Editing a nanobody against a gastropod fatty-acid binding protein

The target is a cytosolic fatty-acid binding proteins domain-containing protein from Gastropoda.

Target sequence, possibly one domain of the protein: MDEIKEKFCGKWKLDRSENFDEFLKEMGVNFLVRKMAGSSKPEQEIRVDDDTIVVSTKAGFWNKESRMKLNEEFEEDRDGVKMKCFGKYENGVIIIDNTPIDKPDFKPQKVTREIIDNELVMIMNVGDGYLICKRYFKRLP

Starting nanobody, numbered sequentially along the chain: QVQLVESGGGLVQPGRSLRLSCAASGYDGKFNQAAWYRQAPGKQRELVASILGKGIAAYADSVKGRFTISRDNGKNTVYLQMNSLKPEDTAVYYCNVGVAGYWGQGTQVTVSS

Predicted complex (target, then binder):
Amino acid sequence: MDEIKEKFCGKWKLDRSENFDEFLKEMGVNFLVRKMAGSSKPEQEIRVDDDTIVVSTKAGFWNKESRMKLNEEFEEDRDGVKMKCFGKYENGVIIIDNTPIDKPDFKPQKVTREIIDNELVMIMNVGDGYLICKRYFKRLP
Amino acid sequence: QVQLVESGGGLVQPGRSLRLSCAASGYDGKFNQAAWYRQAPGKQRELVASILGKGIAAYADSVKGRFTISRDNGKNTVYLQMNSLKPEDTAVYYCNVGVAGYWGQGTQVTVSS
Repeated sequence: MDEIKEKFCGKWKLDRSENFDEFLKEMGVNFLVRKMAGSSKPEQEIRVDDDTIVVSTKAGFWNKESRMKLNEEFEEDRDGVKMKCFGKYENGVIIIDNTPIDKPDFKPQKVTREIIDNELVMIMNVGDGYLICKRYFKRLP
Repeated sequence: QVQLVESGGGLVQPGRSLRLSCAASGYDGKFNQAAWYRQAPGKQRELVASILGKGIAAYADSVKGRFTISRDNGKNTVYLQMNSLKPEDTAVYYCNVGVAGYWGQGTQVTVSS
């Protein structure tokens, strides 16, 4: 937890993305919403409350907060898709495995967060390499 | 289990208005993405309007300026106000919420002179 607090905690602003429109389409986001989301540069805040990692994403029109205890299975509802989630921290990387519970058309995804060259690099790996989306965030003061 | 019920369709003359409603039940949270689609006979289902979060909306070009999507966050209800209706708007209108593909049964809108 101390290393996560030191490296990851704080406010981050989206700088650039790779394959984000394709990722949203794969996640069931309709065309009109994807047009709105594609122009957005959200903020992501990472904090630690005791043994819980909290990730808040704010895009003005869309906000989300995720809470996670490492090495514990938890569930998330992602706009009607229930996901079984498991997070761990290994070698400087926050790793979250996500598996759909009740919607077989959706693929599993592995989400990683790592600090590379003072950027927060978030990688969403859908379907074990089927689609890889990357989002790069810069730290805010 | 999530259930969606559309209502408010009917037969109207060109230039008139209708208001469609979609009531969602069986879901503890609030859907972030909500949309109206329509399907005319022999045509593919098309996206008409979508609303995200607290009320950021977008529209297909064919209805922009005439249709307004809105929602009641307290009841998981989605609305489509349809003004200045044209015969080309004749279709079954479907409500869709969330990303998981929850759909209603549809409500018929017929615009006929």

Nothing here is measured in a lab; every structure and outcome is a computed prediction.

Q: The binder's Gln33, in CDR1, hydrogen-bonds to the backbone of target Gly28 and Asn30 and lies against Val29, Asn30 and Val33. Its Ala58, in CDR2, touches target Leu32 and Met36. Suppose we change Gln33 to Leu and Ala58 to Phe. Is that an upgrade for binding?

A: No, a large predicted downgrade, so the starting design remains the reference, our best so far. Leu33 keeps a backbone bond to target Asp79 and contact with Val33, but its side chain cannot form hydrogen bonds. Phe58 adds contact with target Val33. The lost bonds are a plausible cause, though this trial cannot separate the edits.

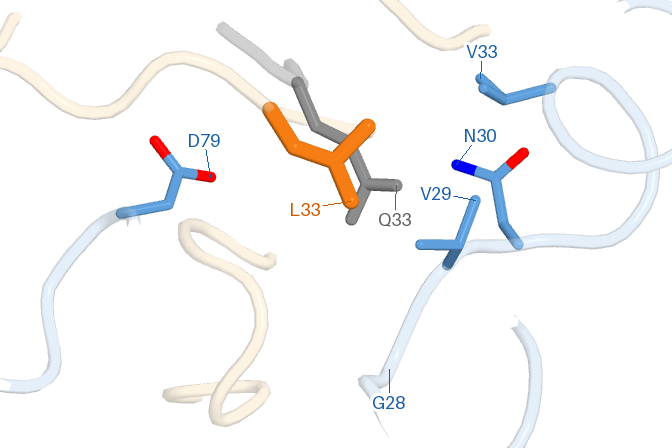
Gln33 to Leu beside target Gly28, Val29, Asn30, Val33 and Asp79, with the old side chain gray, the new one orange and target residues blue. Each close-up shows one of several predicted models, with close polar atoms joined by dashes; the text goes by what most predictions agree on, which may be fewer bonds.

Q: Now change the same Gln33 to Pro, along with Ala35 to Phe at a CDR1 position that only grazes target Asn30. Would this be a stronger or a weaker candidate for binding?

A: Much weaker, the prediction suggests. No reliable binding arrangement emerges, so there are no new contacts to read. Proline lacks both glutamine's amide and a backbone NH, while phenylalanine may crowd the interface. Either could be responsible.

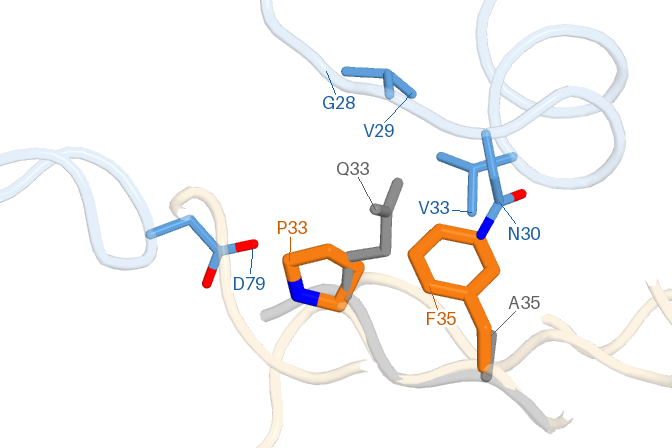
Gln33 to Pro and Ala35 to Phe, laid onto the earlier pose near target Gly28, Asn30 and Asp79.

Q: Claim: changing only Ala35 to Gln, lengthening the side chain that grazes target Asn30, makes a better binder than the reference. Agree or disagree?

A: Disagree; it is predicted to bind worse. Gln35 does hydrogen-bond to target Asn30, but binder Gln33 loses its bonds to the backbone of target Gly28 and Asn30, along with its contact with Val29. The newcomer seems to displace a more valuable neighbour.

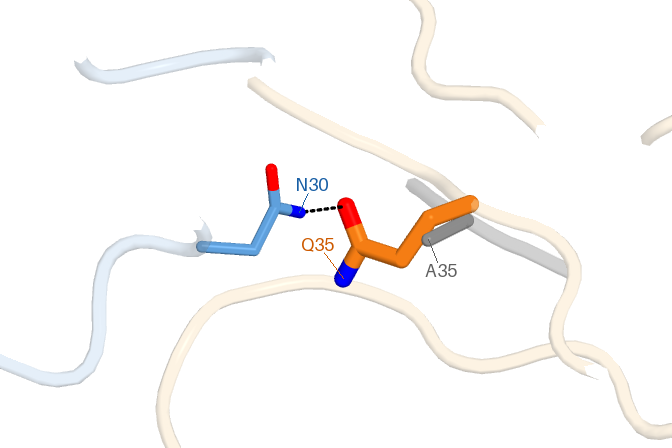
Ala35 to Gln beside target Asn30.

Q: Suppose we change Gln33 to Asn, keeping the amide group that bonds to the backbone of target Gly28 and Asn30. Would that be an upgrade?

A: No, the computed result is a steep downgrade, and the binder cannot be placed with confidence. Asparagine is one methylene shorter, so its amide probably falls short of the target loop. Reach appears to matter as well as chemistry.

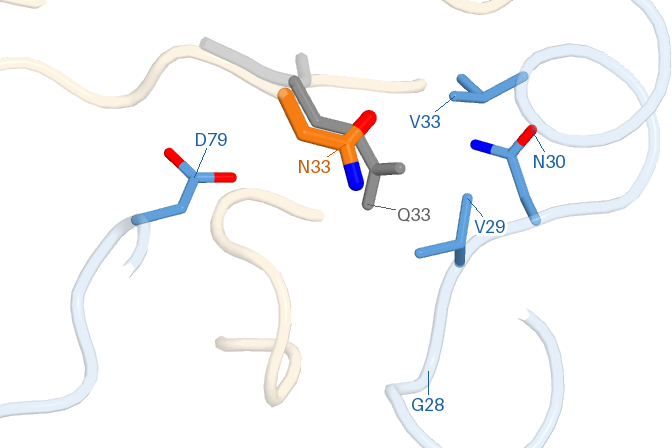
Gln33 to Asn with target Gly28, Val29, Asn30, Val33 and Asp79.

Q: In CDR3, binder Val99 rests against target Gly28 and Asp79 and pairs backbone to backbone with Asp79. Would Val99 to Asp make a stronger or a weaker candidate?

A: Far weaker, as modelled. Asp99 forms a salt bridge with target Lys103, but the binder shifts and the old contacts at this position disappear. Binder Tyr27 also loses its hydrogen bonds to target Asp77 and Gly80. A likely explanation is that a negative charge sits poorly beside target Asp79.

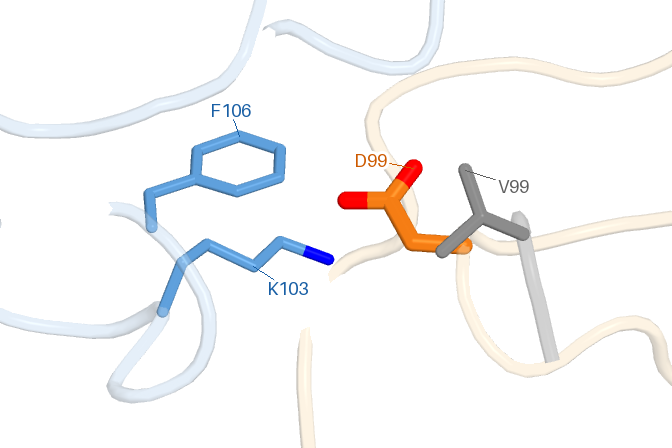
Val99 to Asp near target Lys103 and Phe106, with the old binder laid onto the new pose.

Q: Binder Tyr102 hydrogen-bonds to the backbone of target Gly80 and leans on Lys103, while binder Val99 meets target Gly28 and Asp79. Claim: Val99 to Ala with Tyr102 to Phe improves on the reference. Agree or disagree?

A: Disagree; expected binding is much worse. Ala99 stays bonded to target Asp79 but no longer reaches Gly28. Phe102, lacking the hydroxyl, merely brushes target Gly80 and leaves Lys103. Binder Gln33 also stops resting on target Asn30. Both edits remove contacting atoms, so both may contribute.

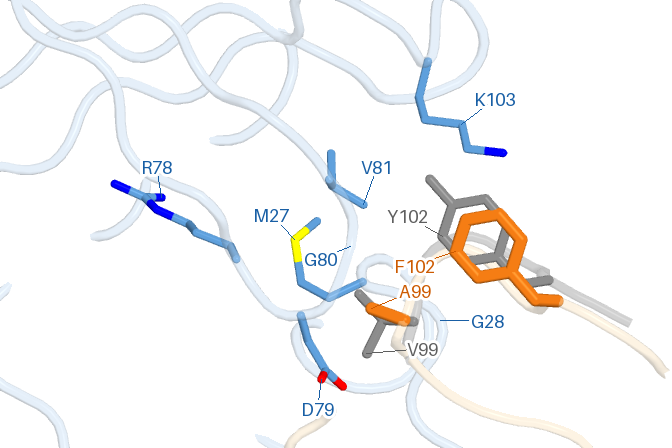
Val99 to Ala and Tyr102 to Phe among target Gly28, Asp79, Gly80 and Lys103.

Q: Binder Ala35 and Lys54 make only glancing contact with target Asn30 and Phe61, respectively. Suppose we change Ala35 to Trp and Lys54 to Pro. Is that an upgrade?

A: No, a severe downgrade is predicted, with no dependable picture of the complex. Tryptophan may be too large for a site where glutamine already disturbs binder Gln33, and proline may distort CDR2. We cannot tell their effects apart.

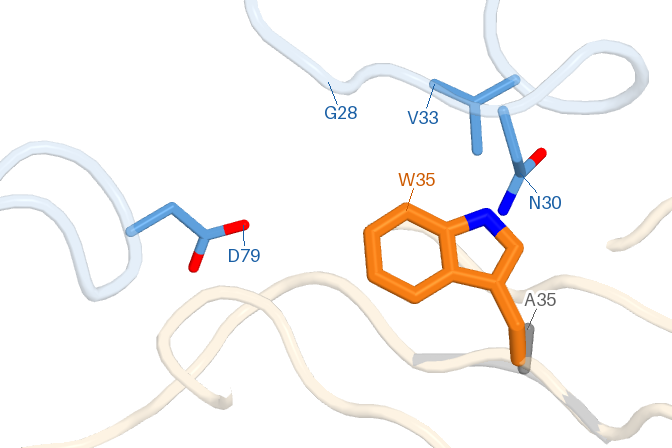
Ala35 to Trp, laid onto the earlier pose near target Gly28, Asn30, Val33 and Asp79.

Q: Binder Gly98, in CDR3, scarcely meets target Asp79. Would Gly98 to Trp give a stronger or a weaker candidate?

A: Much weaker, by prediction, and the binder's placement becomes uncertain. A large ring system may block the close approach of CDR3 to the target loop carrying Asp79. Having little contact does not mean a residue has room to grow.

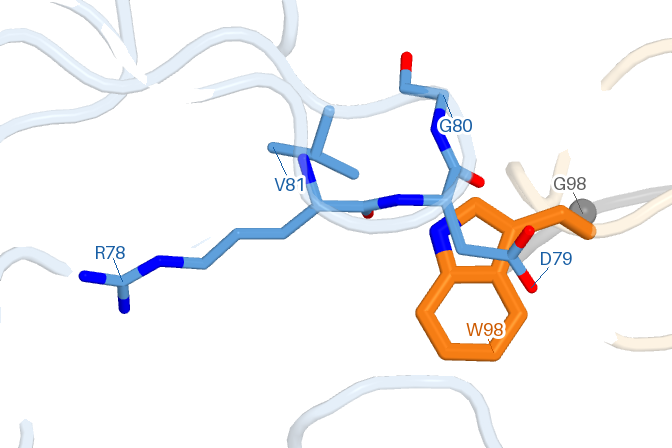
Gly98 to Trp, laid onto the earlier pose beside target Arg78, Asp79, Gly80 and Val81.

Q: Return to binder Ala58, which touches Leu32 and Met36 on a target helix. Claim: Ala58 to Phe alone binds better than the reference. Agree or disagree?

A: Disagree; its computed binding is worse. Phe58 keeps those contacts and adds target Val33, while binder Leu47 gains target Phe31, so the contacts do not explain the decline. The loss is smaller than in the first trial, suggesting that Gln33 to Leu does harm of its own there.

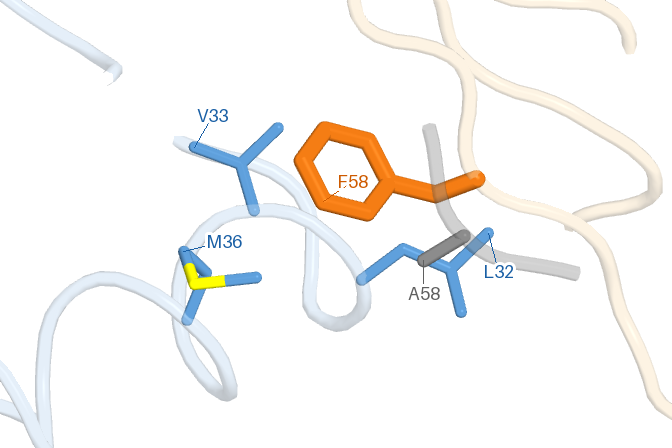
Ala58 to Phe against target Leu32, Val33 and Met36.

Q: Binder Leu52, in CDR2, sits against target Val33 and Phe61. Suppose we change Leu52 to Phe. Would that be an upgrade for binding?

A: Yes, a predicted upgrade, and this variant becomes the reference. Phe52 retains both neighbours and also reaches target Trp62. The ring probably engages the aromatic patch at target Phe61 and Trp62 more fully than leucine does.

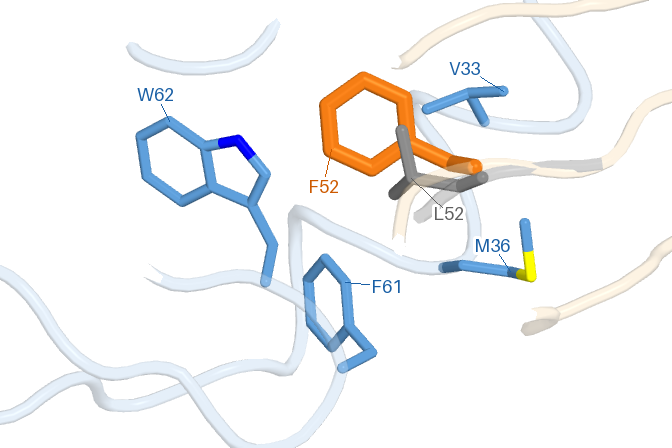
Leu52 to Phe with target Val33, Met36, Phe61 and Trp62.

Q: With Phe52 carried forward, consider binder Gly98 again, at the edge of target Asp79. Would Gly98 to Asn be a stronger or a weaker candidate?

A: Far weaker, it seems from the prediction, which yields no trustworthy complex. A modest polar side chain fares as badly as tryptophan. This position may need glycine's tiny size, or backbone angles that other residues adopt less easily.

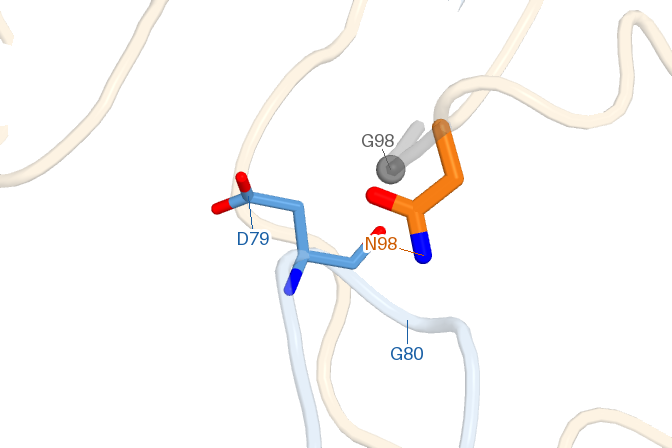
Gly98 to Asn beside target Asp79 and Gly80.

Q: Binder Ala58 still touches target Leu32 and Met36. Claim: with Phe52 present, Ala58 to Phe makes a better binder than the reference. Agree or disagree?

A: Disagree; modelled binding is again worse. Phe58 adds target Val33 as before, but this time binder Ile56 loses target Met36. The same outcome in two backgrounds suggests that a bulky ring fits this helix less comfortably than a methyl group does.

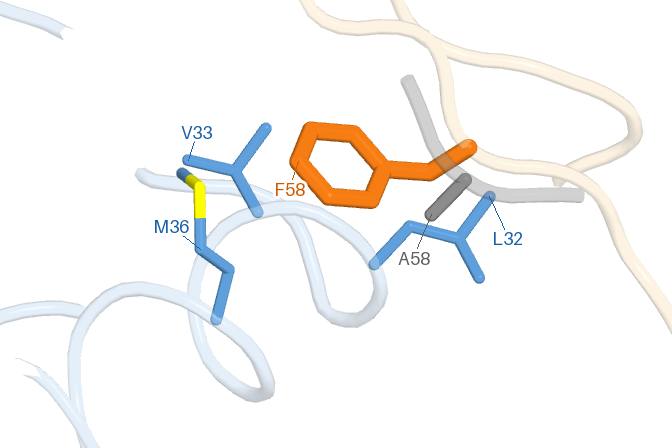
Ala58 to Phe beside target Leu32, Val33 and Met36.

Q: Binder Phe52 contacts target Val33, Phe61 and Trp62. Suppose we change Phe52 to Thr. Is that an upgrade?

A: No, more of a wash in the prediction, so Phe52 stays. Thr52 touches target Met36 and Phe61 and hydrogen-bonds to the Phe61 backbone. Meanwhile binder Lys54 loses a backbone bond to that residue, and binder Tyr27 and Ala58 stop resting on target Gly80 and Met36, respectively. Threonine's new bond may offset these losses, so a ring is apparently not the only way to engage this patch.

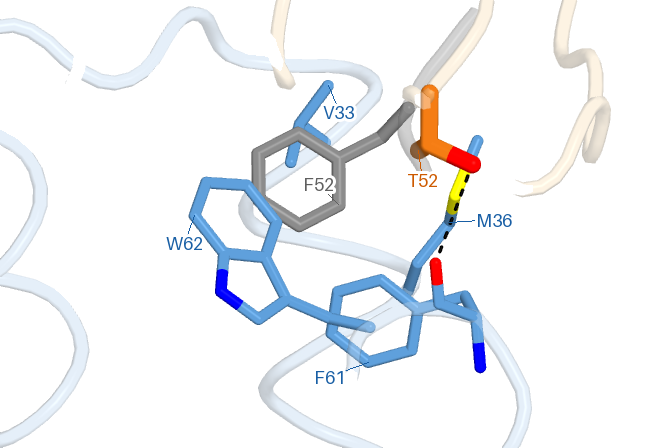
Phe52 to Thr with target Val33, Met36, Phe61 and Trp62.

Q: Binder Asn32 and Gln33 both bond through their backbones to target Asp79, and Gln33 also holds the target loop from Gly28 to Asn30. Would Asn32 to Asp with Gln33 to Arg be a stronger or a weaker candidate?

A: Much weaker, as computed, with no convincing placement on the target. Asp32 may repel target Asp79, and arginine may be too long to reproduce glutamine's bonds. Neither edit is tested alone.

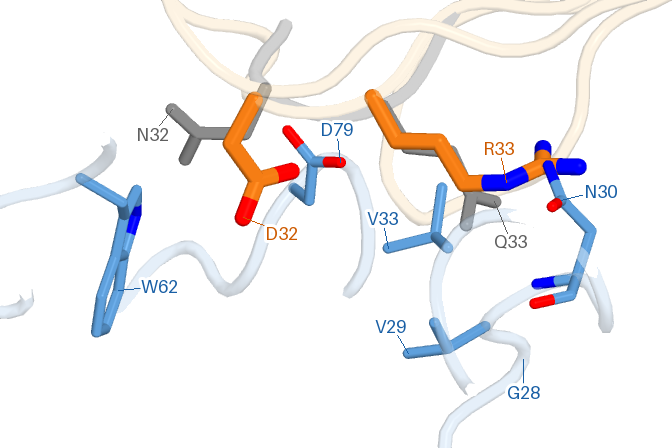
Asn32 to Asp and Gln33 to Arg, laid onto the earlier pose near target Gly28, Asn30, Trp62 and Asp79.

Q: Binder Ala58 meets target Leu32 and Met36, and binder Val99 meets target Gly28 and Asp79. Claim: Ala58 to Tyr with Val99 to Tyr beats the reference. Agree or disagree?

A: Disagree; the pair is expected to bind worse. Tyr58 finds no new partners. Tyr99 keeps the old contacts and spreads onto target Met27, Val29 and Arg78, while binder Ala100 loses target Gly80. Given the Phe58 trials, the ring at position 58 is a reasonable suspect, but the effect of Tyr99 itself is unknown.

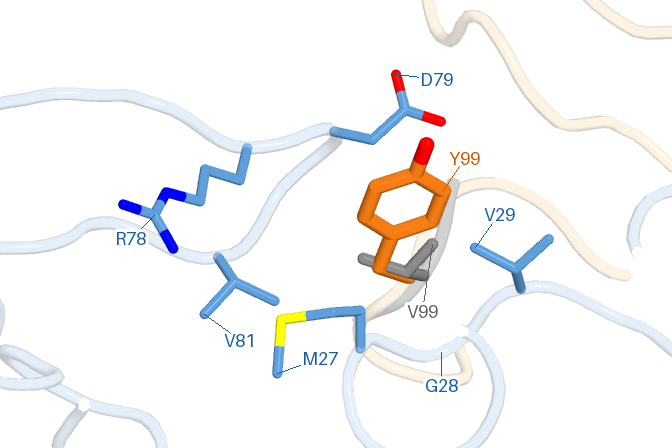
Val99 to Tyr among target Met27, Gly28, Val29, Arg78 and Asp79.

Q: Binder Ile56, in CDR2, lies against target Met36 and Phe61. Suppose we change Ile56 to Ser, together with Val99 to Phe at the position facing target Gly28 and Asp79. Would that be an upgrade?

A: Yes, a computed upgrade, and both edits enter the reference. Ser56 only skims its old partners, and binder Ala58 loses target Met36. Phe99, however, keeps valine's contacts and adds target Val29 and Arg78. The binder's Asn32 side chain and Ala100 backbone also gain hydrogen bonds to target Asp79. The ring may help by spanning the two target loops, but neither edit can be credited alone.

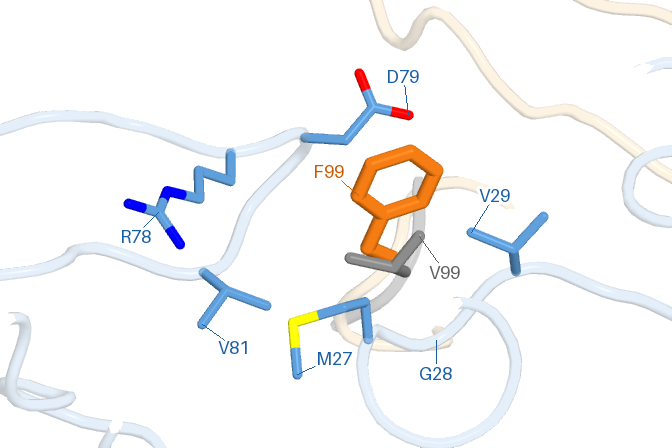
Val99 to Phe among target Met27, Gly28, Val29, Arg78 and Asp79.

Q: Binder Asn32 now bonds to target Asp79 through both side chain and backbone. Would Asn32 to Leu be a stronger or a weaker candidate?

A: Neither; it is predicted to be about equivalent, and Asn32 stays. The leucine keeps the backbone bond and lies against target Trp62 and Asp79. Binder Phe99 gains a backbone bond to target Asp79 but loses Arg78, and binder Phe31 parts from target Asp79. The gains appear to balance the losses.

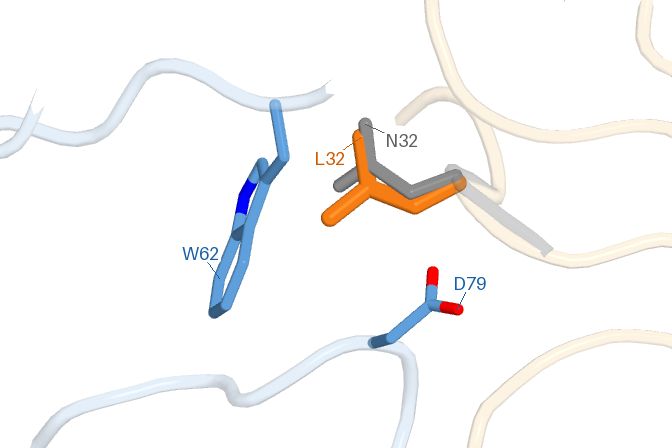
Asn32 to Leu beside target Trp62 and Asp79.

The best design overall carries Leu52 to Phe, Ile56 to Ser and Val99 to Phe. It is predicted to bind far better than the starting nanobody, with a confidently modelled interface.

Its sequence: QVQLVESGGGLVQPGRSLRLSCAASGYDGKFNQAAWYRQAPGKQRELVASIFGKGSAAYADSVKGRFTISRDNGKNTVYLQMNSLKPEDTAVYYCNVGFAGYWGQGTQVTVSS

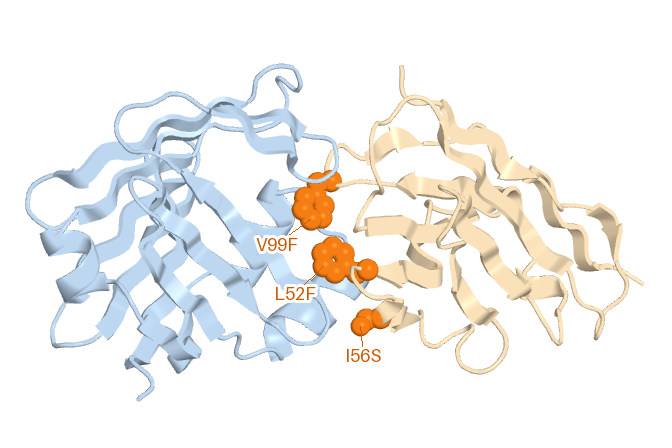
The whole final complex, with the target pale blue, the binder pale orange and the side chains that differ from the start as orange spheres.

What does this target want from a binder? The predictions favor a hold on two of its loops, Gly28 to Asn30 and the turn around Asp79. Binder Gln33 links them, offering its amide to the first and its backbone to the second, and every variant replacing it fares far worse. At binder position 99, the favored design places a hydrophobic ring across both loops, with its backbone bonded to target Asp79, although that Phe is tested only alongside Ser56. Binder Tyr27 and Tyr102 add hydrogen bonds to target Asp77 and Lys103, respectively, while binder position 32 accepts Asn or Leu.

The predictions also favor close engagement of target Phe61 from binder position 52, through either a Phe ring that reaches target Trp62 or a Thr that bonds to the target backbone. Binder Leu47 and Ser50 cover target Asn30 and Leu32, but no trial tests them.

Elsewhere, the predictions favor keeping binder Ala35, Ala58 and Gly98 small. They argue against a negative charge at position 99, against trimming positions 99 and 102 together, and against adding a hydrogen bond or salt bridge that dislodges the bonds already holding the target's loops.